# Side-chain changes in a minibinder against a Listeriaceae metal-sensing repressor

The starting design was a 68-residue minibinder that laid two helices across a mostly helical surface of its target, a metal-sensing transcriptional repressor from Listeriaceae. All structures and shifts in binding described here were computed, not measured.

Target sequence: MEAAERKALLTRFAKIEGHVRSIKNMTEEERDFETIMQQIAAVKKAMDAAAKVIYTEQMKELIKQGEMDEALIKKKIDSYIR

Starting binder sequence: SLDELKDRLLRLQGLLREVRRLYVAQAERAIAAAPDPARARARFHRRDEGGWARFERRFDAVRRARDQ

Predicted starting complex, target first:
């Protein structure tokens, strides 16, 4: 993984963590349920996108090391997404 | 390393899971106070359950990959 890509992902993680902590505060303040549910859904989407990036990089690394062929890697990525 | 990124992502999932436990506890108190608790519970369950179970299953794959 390139240094710029790693930095961007770490920035994304920092934003996700801040968002999760904000939702925790809303919940402790007993804020509106609809708002809290919407915020949880947004964080889930952001985490899922980050997981895709990590999983894709893991599979690329295995191909590079000769441990998996391209067809097997594609199948594993598709299974994760689906 | 890639393992460090995976660990951080799994820790964030754990934080979100804890936040959901707090939210569910709050929802349970509101359900108990509702004029029709059975109806309020059914409404809450419809809105919460399906999306969370799917989310948890996706992160099981990340955990298994790390452990291998």

On the binder's first helix, Leu5, Leu9, Leu12 and Leu16 followed a hydrophobic strip that included target Phe13, Val20, Met47 and Ile54. Farther along, binder Tyr23 nestled against target Phe33, Ile36, Met37 and Ile40. The second helix set Phe55 and Phe59 against target Met47, while its Arg47 and Arg58 formed salt bridges with target Glu34 and Asp48, respectively.

Each candidate was built on the best design so far, called the reference, and compared with it. Changes were carried forward only when the candidate came out ahead.

## Candidate 1: p.Ala61Thr

Swapped into the reference, p.Ala61Thr did not appreciably alter predicted binding. Ala61, on the binder's second helix, had rested against target Tyr80, whereas threonine found no lasting partner. That small contact was apparently dispensable.

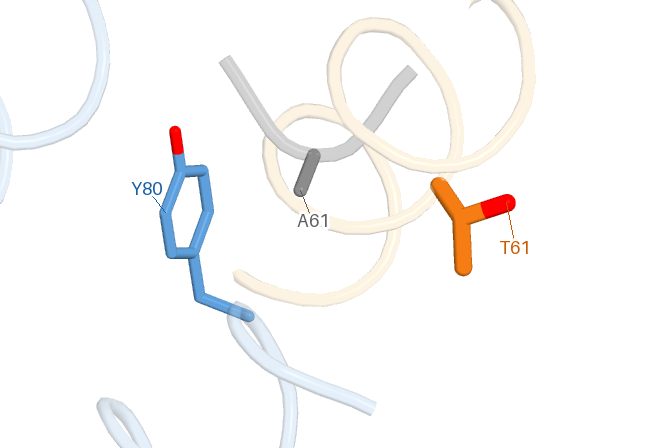
The p.Ala61Thr change beside target Tyr80, with the old side chain in gray, the new one in orange and target residues in blue. Each close-up shows one of several predicted models, with close polar atoms joined by dashes; only those that persist from model to model count as bonds in the text.

## Candidate 2: p.Leu2Phe and p.Leu9Val

Per the model, binding after p.Leu2Phe and p.Leu9Val moved downward. Binder position 2 kept target Gln58 and traded Glu57 for Glu61. Binder Leu9 had reached target Phe13, Ala51 and Ile54, but valine held none of them. Leaving that hydrophobic patch unfilled was the likelier cause, although the changes were not separated.

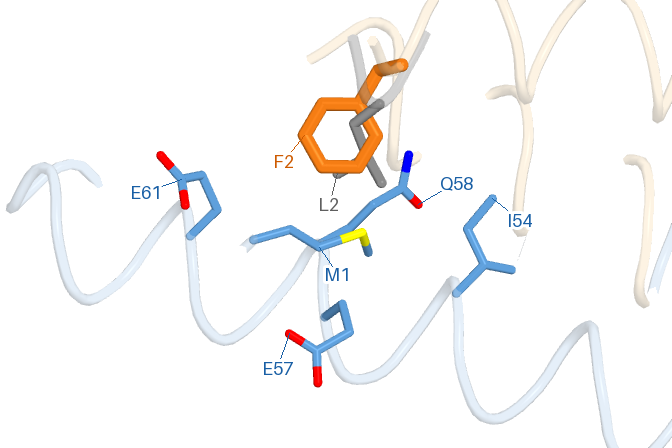
The p.Leu2Phe change with target Met1, Ile54, Glu57, Gln58 and Glu61.

## Candidate 3: p.Leu2Asn

All told, the p.Leu2Asn variant was predicted to bind much like the reference. The binder's leucine had leaned on target Glu57 and Gln58, while asparagine only grazed target Met1, Ile54 and Gln58. A greasy side chain lying against polar partners probably had little to lose.

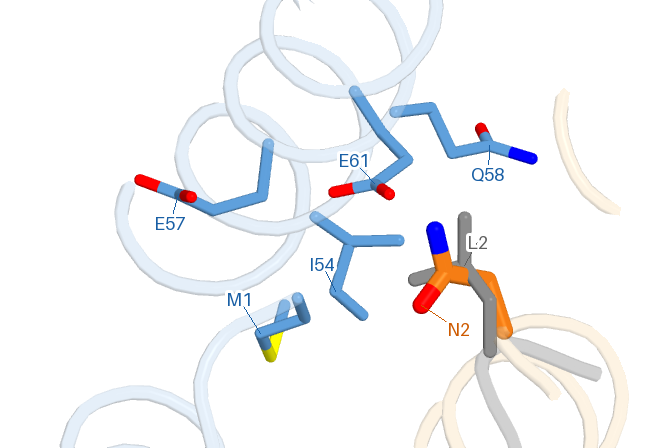
The p.Leu2Asn change with target Met1, Ile54, Glu57, Gln58 and Glu61.

## Candidate 4: p.Phe55Tyr

In the prediction, p.Phe55Tyr likely left complex formation unaffected. The ring, on the second helix, stayed against target Lys44 and Met47 and also reached Asp48. Binder Leu12 took over from Leu16 in touching target Met47. The added hydroxyl seemed to be accommodated without any net benefit.

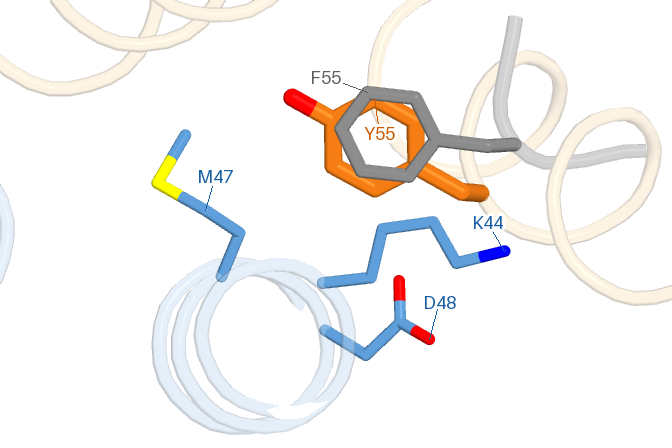
The p.Phe55Tyr change with target Lys44, Met47 and Asp48.

## Candidate 5: p.Ala30Thr

As modelled, p.Ala30Thr was likely neutral for binding. Ala30, late in the binder's first helix, had touched target Phe33, and the more polar threonine did not keep that contact. Elsewhere, binder Arg58 gained a hydrogen bond to the backbone of target Tyr80. The starting design remained the reference.

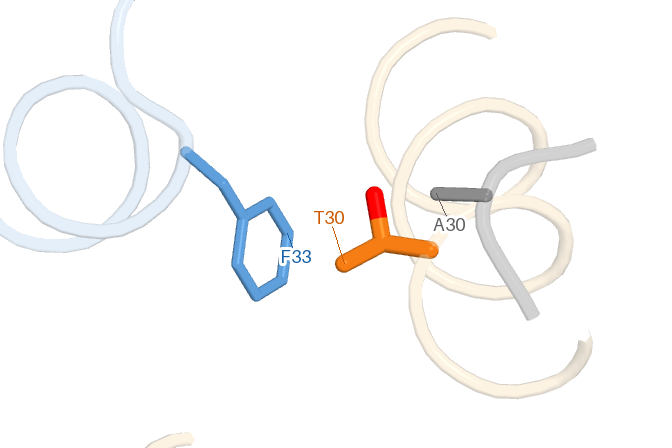
The p.Ala30Thr change beside target Phe33.

## Candidate 6: p.Ala30Leu

If tested, p.Ala30Leu was expected to come out ahead of the reference, and it was carried forward. Like alanine, leucine lay against target Phe33, but its longer, wholly nonpolar side chain plausibly covered the ring better than either alanine or threonine could.

Distant contacts shifted too. Binder Glu18 gained a salt bridge to target Lys24, while binder Lys6 loosened its hold on target Ile54 and Gln58. Binder Arg58 gained a hydrogen bond with target Tyr80 but came near the like charge of target Lys52.

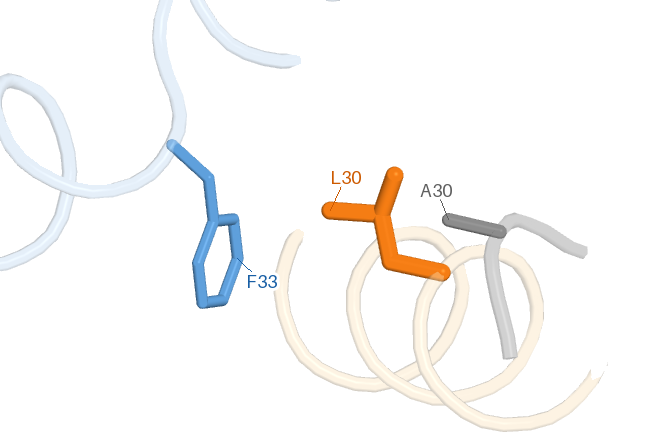
The p.Ala30Leu change beside target Phe33.

## Candidate 7: p.Lys6Val and p.Gly51Pro

Swapped into the reference, p.Lys6Val and p.Gly51Pro greatly boosted predicted binding, and both were kept. The contacts did not explain a gain that large. Before and after, binder position 6 only brushed target Ile54 and Gln58, and position 51 only brushed target Lys44. Binder Arg58 gained a hydrogen bond to the backbone of target Ile81, but other contacts were lost. Replacing flexible glycine with rigid proline may have adjusted the second helix, though neither change could be credited alone.

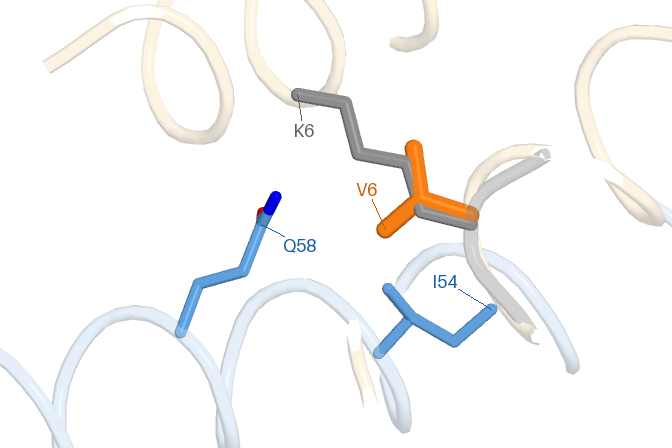
The p.Lys6Val change with target Ile54 and Gln58.

## Candidate 8: p.Arg8Gly and p.Tyr23Trp

Computed binding after p.Arg8Gly and p.Tyr23Trp moved neither up nor down. Glycine gave up the salt bridge to target Glu17 and most of the contact with target Phe13, but binder Arg11 paired with that glutamate instead, perhaps compensating. Tryptophan kept the tyrosine's hydrophobic partners and added a hydrogen bond to the backbone of target Phe33.

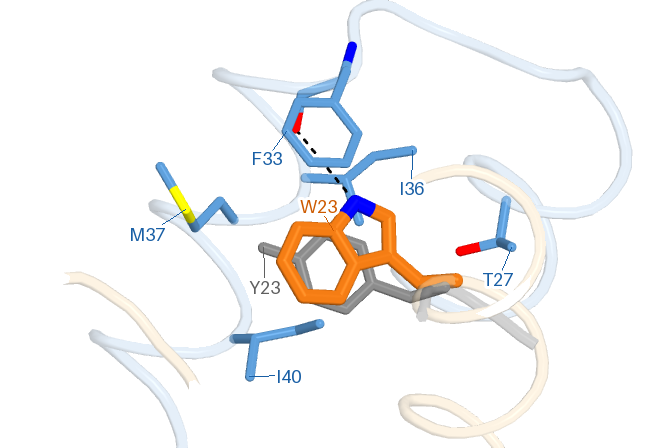
The p.Tyr23Trp change with target Thr27, Phe33, Ile36, Met37 and Ile40.

## Candidate 9: p.Tyr23Phe and p.Arg43Asp

Overall, the variant with p.Tyr23Phe and p.Arg43Asp bound no differently in the model. Phenylalanine occupied the same patch as tyrosine, suggesting that the ring mattered more than the hydroxyl. On the second helix, aspartate lost the salt bridge from binder Arg43 to target Glu34, at no evident cost.

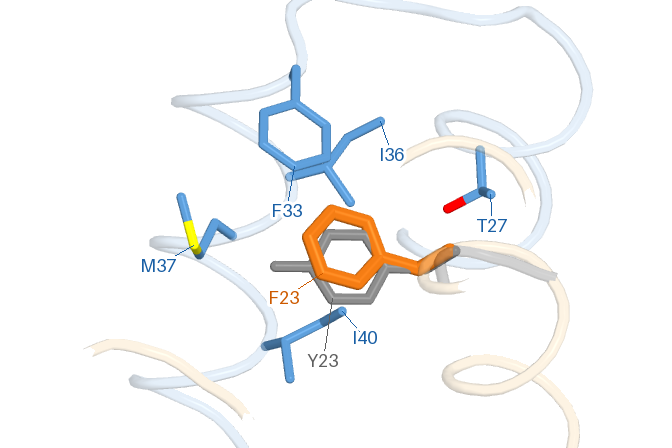
The p.Tyr23Phe change with target Thr27, Phe33, Ile36, Met37 and Ile40.

## Candidate 10: p.Leu5Asn and p.Phe55Leu

Together, p.Leu5Asn and p.Phe55Leu likely left predicted complex formation unaffected. Binder Leu5 had touched target Met1, Arg6, Leu9 and Leu10, whereas asparagine touched target Leu9 and Phe13. The links from binder Ser1 and Glu4 to target Arg6 also disappeared, so this end of the interface seemed forgiving. Leucine at binder position 55 preserved the contacts with target Lys44 and Met47 and added Asp48.

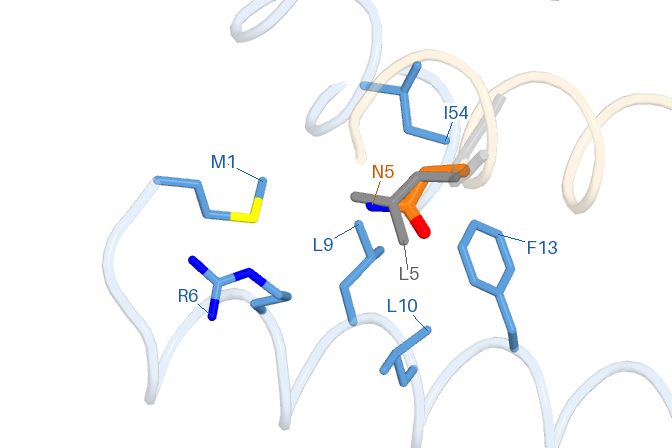
The p.Leu5Asn change with target Met1, Arg6, Leu9, Leu10, Phe13 and Ile54.

## Candidate 11: p.Val62Ala

By the prediction, p.Val62Ala was likely very detrimental to binding. Val62, late in the binder's second helix, had sat against target Tyr55 and made a backbone hydrogen bond to target Gln58. Alanine merely skimmed target Tyr80, and binder Arg58, Phe59 and Ala65 lost contacts as well. The valine's nonpolar bulk probably helped seat this whole stretch of helix.

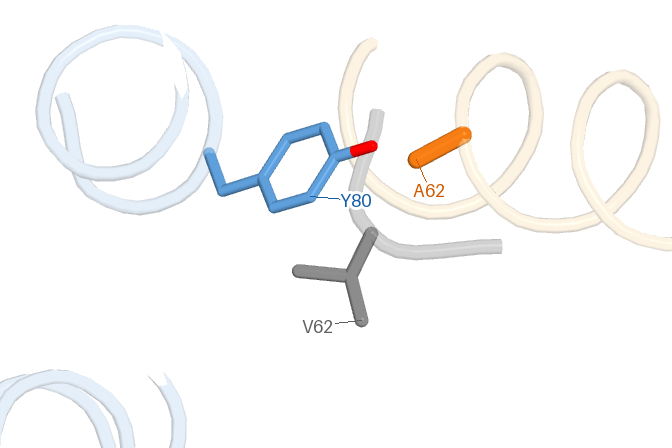
The p.Val62Ala change near target Tyr80, with the old binder laid onto the new pose.

## Candidate 12: p.Phe55Tyr and p.Phe59Ile

Put to a test, p.Phe55Tyr with p.Phe59Ile was expected to finish ahead of the reference, and this candidate took its place. Tyrosine kept target Lys44 and Met47. Isoleucine let go of target Met47 and only grazed Ala51, yet binder Leu9 and Leu12 now reached that methionine, and binder Val62 reached that alanine.

A smaller residue at position 59 may have let its neighbours settle closer. Although p.Phe55Tyr had been neutral alone, that was in an earlier reference, so the gain belonged to the pair.

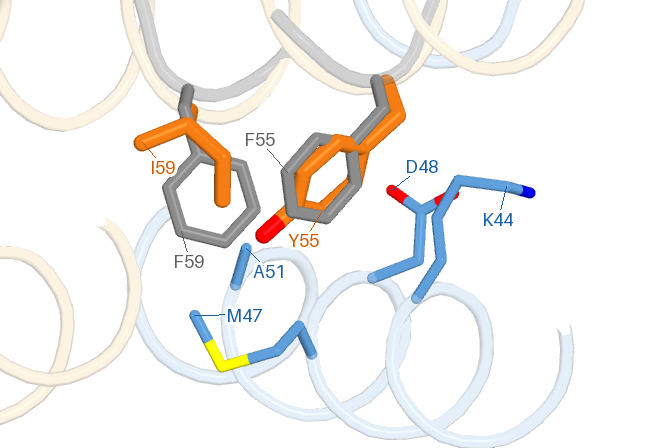
The p.Phe55Tyr and p.Phe59Ile changes with target Lys44, Met47, Asp48 and Ala51.

## Candidate 13: p.Gln26Leu

Introduced into the reference, p.Gln26Leu left modelled binding about the same. This first-helix position already touched target Phe33, and leucine added contact with target Glu30. Extra hydrocarbon beside a charged loop residue presumably offered little.

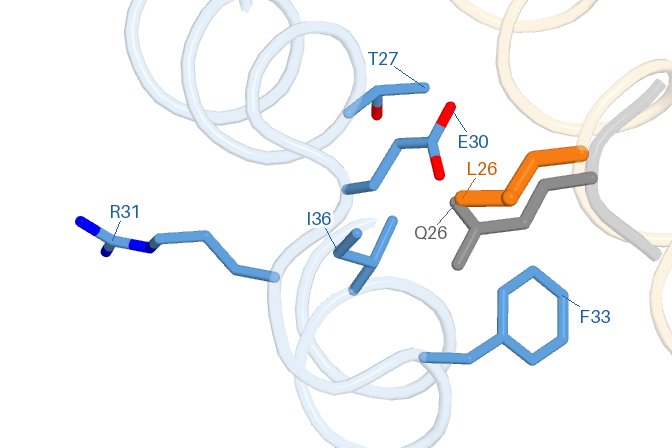
The p.Gln26Leu change with target Thr27, Glu30, Arg31, Phe33 and Ile36.

## Candidate 14: p.Leu30Phe and p.Trp52Ala

Per the model, binding after p.Leu30Phe and p.Trp52Ala moved sharply downward. Phenylalanine still met target Phe33, and alanine lost only the tryptophan's glancing contact with target Lys44. However, binder Tyr55 came away from target Lys44 and Met47, and binder Leu9 also lost that methionine. The tryptophan may have supported the binder's own shape, or the larger ring at position 30 may have shifted the pose.

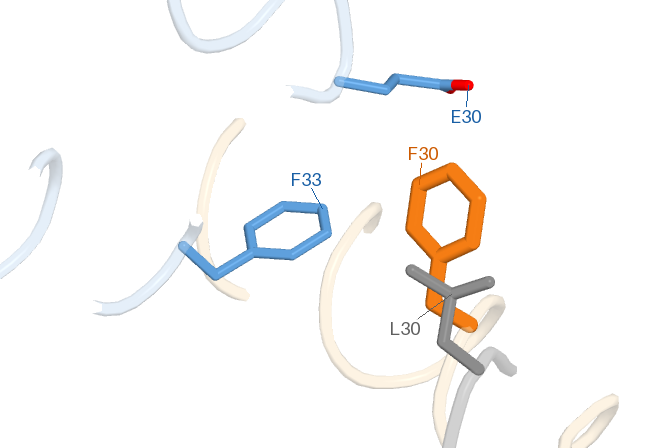
The p.Leu30Phe change near target Glu30 and Phe33, with the old binder laid onto the new pose.

## Candidate 15: p.Leu16Ile and p.Val62Asn

All told, the variant with p.Leu16Ile and p.Val62Asn was predicted to bind far more weakly. Isoleucine retained target Val20 and Val43 and added Met47. Asparagine abandoned the valine's partners, target Ala51, Tyr55 and Gln58, for target Tyr80. Given the earlier alanine result, a polar residue in the valine's largely hydrophobic seat was the stronger suspect, though it was not tried alone.

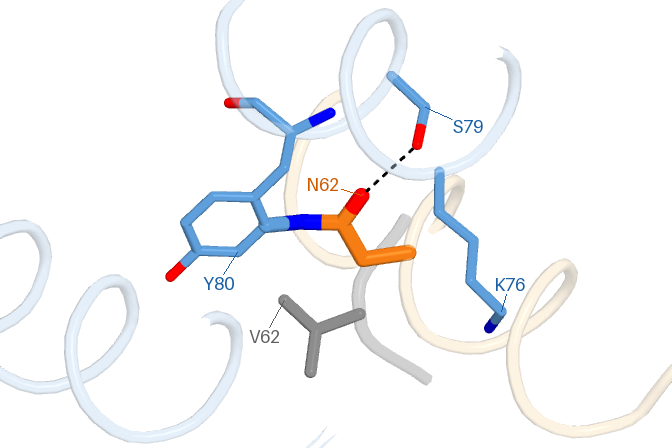
The p.Val62Asn change near target Lys76, Ser79 and Tyr80, with the old binder laid onto the new pose.

## Candidate 16: p.Arg47Phe and p.Arg58Leu

As computed, p.Arg47Phe with p.Arg58Leu likely disfavored complex formation by a wide margin. Binder Arg47 had paired with target Glu34 and touched Met37. Binder Arg58 had paired with target Asp48 and donated hydrogen bonds to the backbone of target Tyr80, Ile81 and Arg82. Phenylalanine found target Ile40, and leucine found target Ala51 and Tyr55, but this nonpolar packing apparently could not replace the polar network.

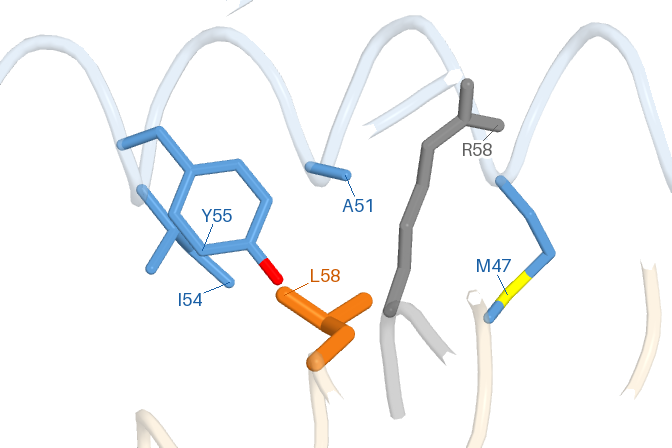
The p.Arg58Leu change near target Met47, Ala51, Ile54 and Tyr55, with the old binder laid onto the new pose.

## Candidate 17: p.Tyr23Phe and p.Gln26Leu

Combining p.Tyr23Phe and p.Gln26Leu was likely neutral for predicted binding. The ring held the same target patch, and leucine again touched target Glu30 and Phe33. Both changes had appeared in neutral candidates, and pairing them revealed no cooperation.

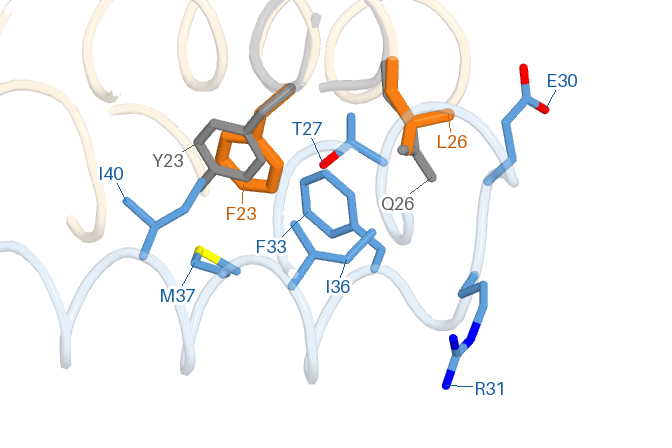
The p.Tyr23Phe and p.Gln26Leu changes with target residues including Glu30, Phe33, Ile36, Met37 and Ile40.

## Candidate 18: p.Glu4Ser and p.Tyr23Phe

If tested, p.Glu4Ser with p.Tyr23Phe was expected to come out level with the reference. Serine replaced the salt bridge to target Arg6 with a hydrogen bond, and phenylalanine once more kept the tyrosine's partners. The charge at binder position 4 appeared optional.

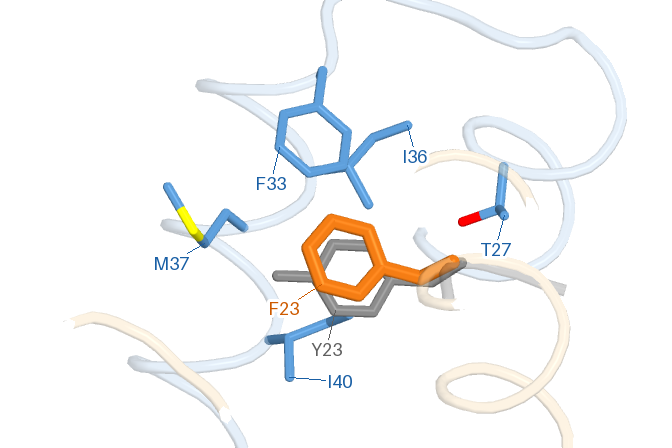
The p.Tyr23Phe change among target Thr27, Phe33, Ile36, Met37 and Ile40.

## Candidate 19: p.Tyr55Phe and p.Arg58Leu

Swapped into the reference, p.Tyr55Phe and p.Arg58Leu severely impaired predicted binding. Phenylalanine kept target Met47 but lost Lys44. Leucine touched target Ala51 and forfeited the arginine's bonds to target Asp48 and the target's C-terminal backbone. Both candidates containing p.Arg58Leu fell far behind, while phenylalanine and tyrosine had earlier been interchangeable at position 55, so losing the arginine was the probable cause.

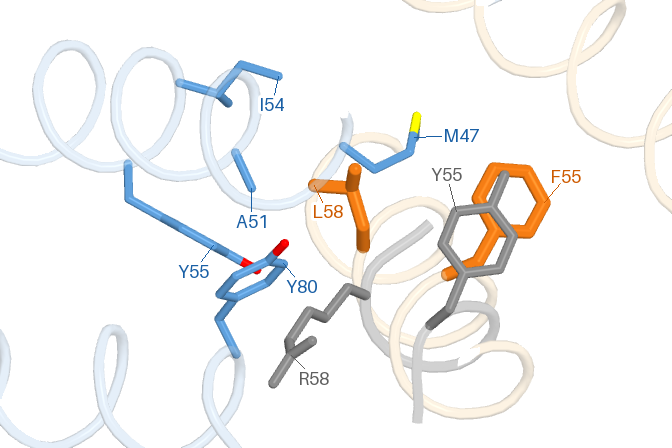
The p.Arg58Leu and p.Tyr55Phe changes near target Met47, Ala51, Ile54, Tyr55 and Tyr80, with the old binder laid onto the new pose.

## The resulting design and what this target wants

The best design overall was candidate 12, which carried p.Lys6Val, p.Ala30Leu, p.Gly51Pro, p.Phe55Tyr and p.Phe59Ile. Its predicted binding ranked far above that of the start, and its interface was modelled with confidence.

Final binder sequence: SLDELVDRLLRLQGLLREVRRLYVAQAERLIAAAPDPARARARFHRRDEGPWARYERRIDAVRRARDQ

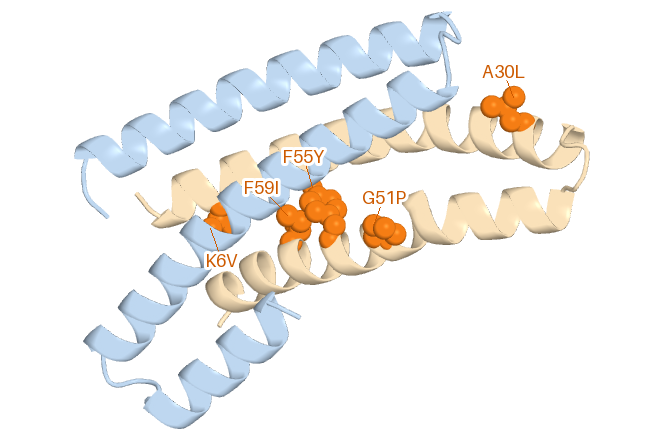
The whole final complex, with the target in pale blue, the binder in pale orange and side chains that differ from the start as orange spheres.

On the binder's first helix, the predictions favored a hydrophobic face, with Leu9, Leu12 and Leu16 along the target strip around Phe13, Val20 and Met47. Near target Phe33, they favored leucine at binder position 30 and accepted tyrosine, phenylalanine or tryptophan at 23. Binder positions 2, 4, 5, 8 and 26 tolerated quite different side chains.

On the second helix, they favored valine at 62 against target Ala51 and Tyr55, and arginine at 58 to link target Asp48 with the target's C-terminal backbone. Binder Tyr55 with Ile59, like Val6 with Pro51, was supported only as a pair.

The predictions argued most directly against shrinking binder Val62. From paired changes, they also warned against making that position polar, shortening binder Leu9, combining binder Phe30 with the loss of Trp52, and trading the polar bonds of binder Arg58 for hydrophobic contact.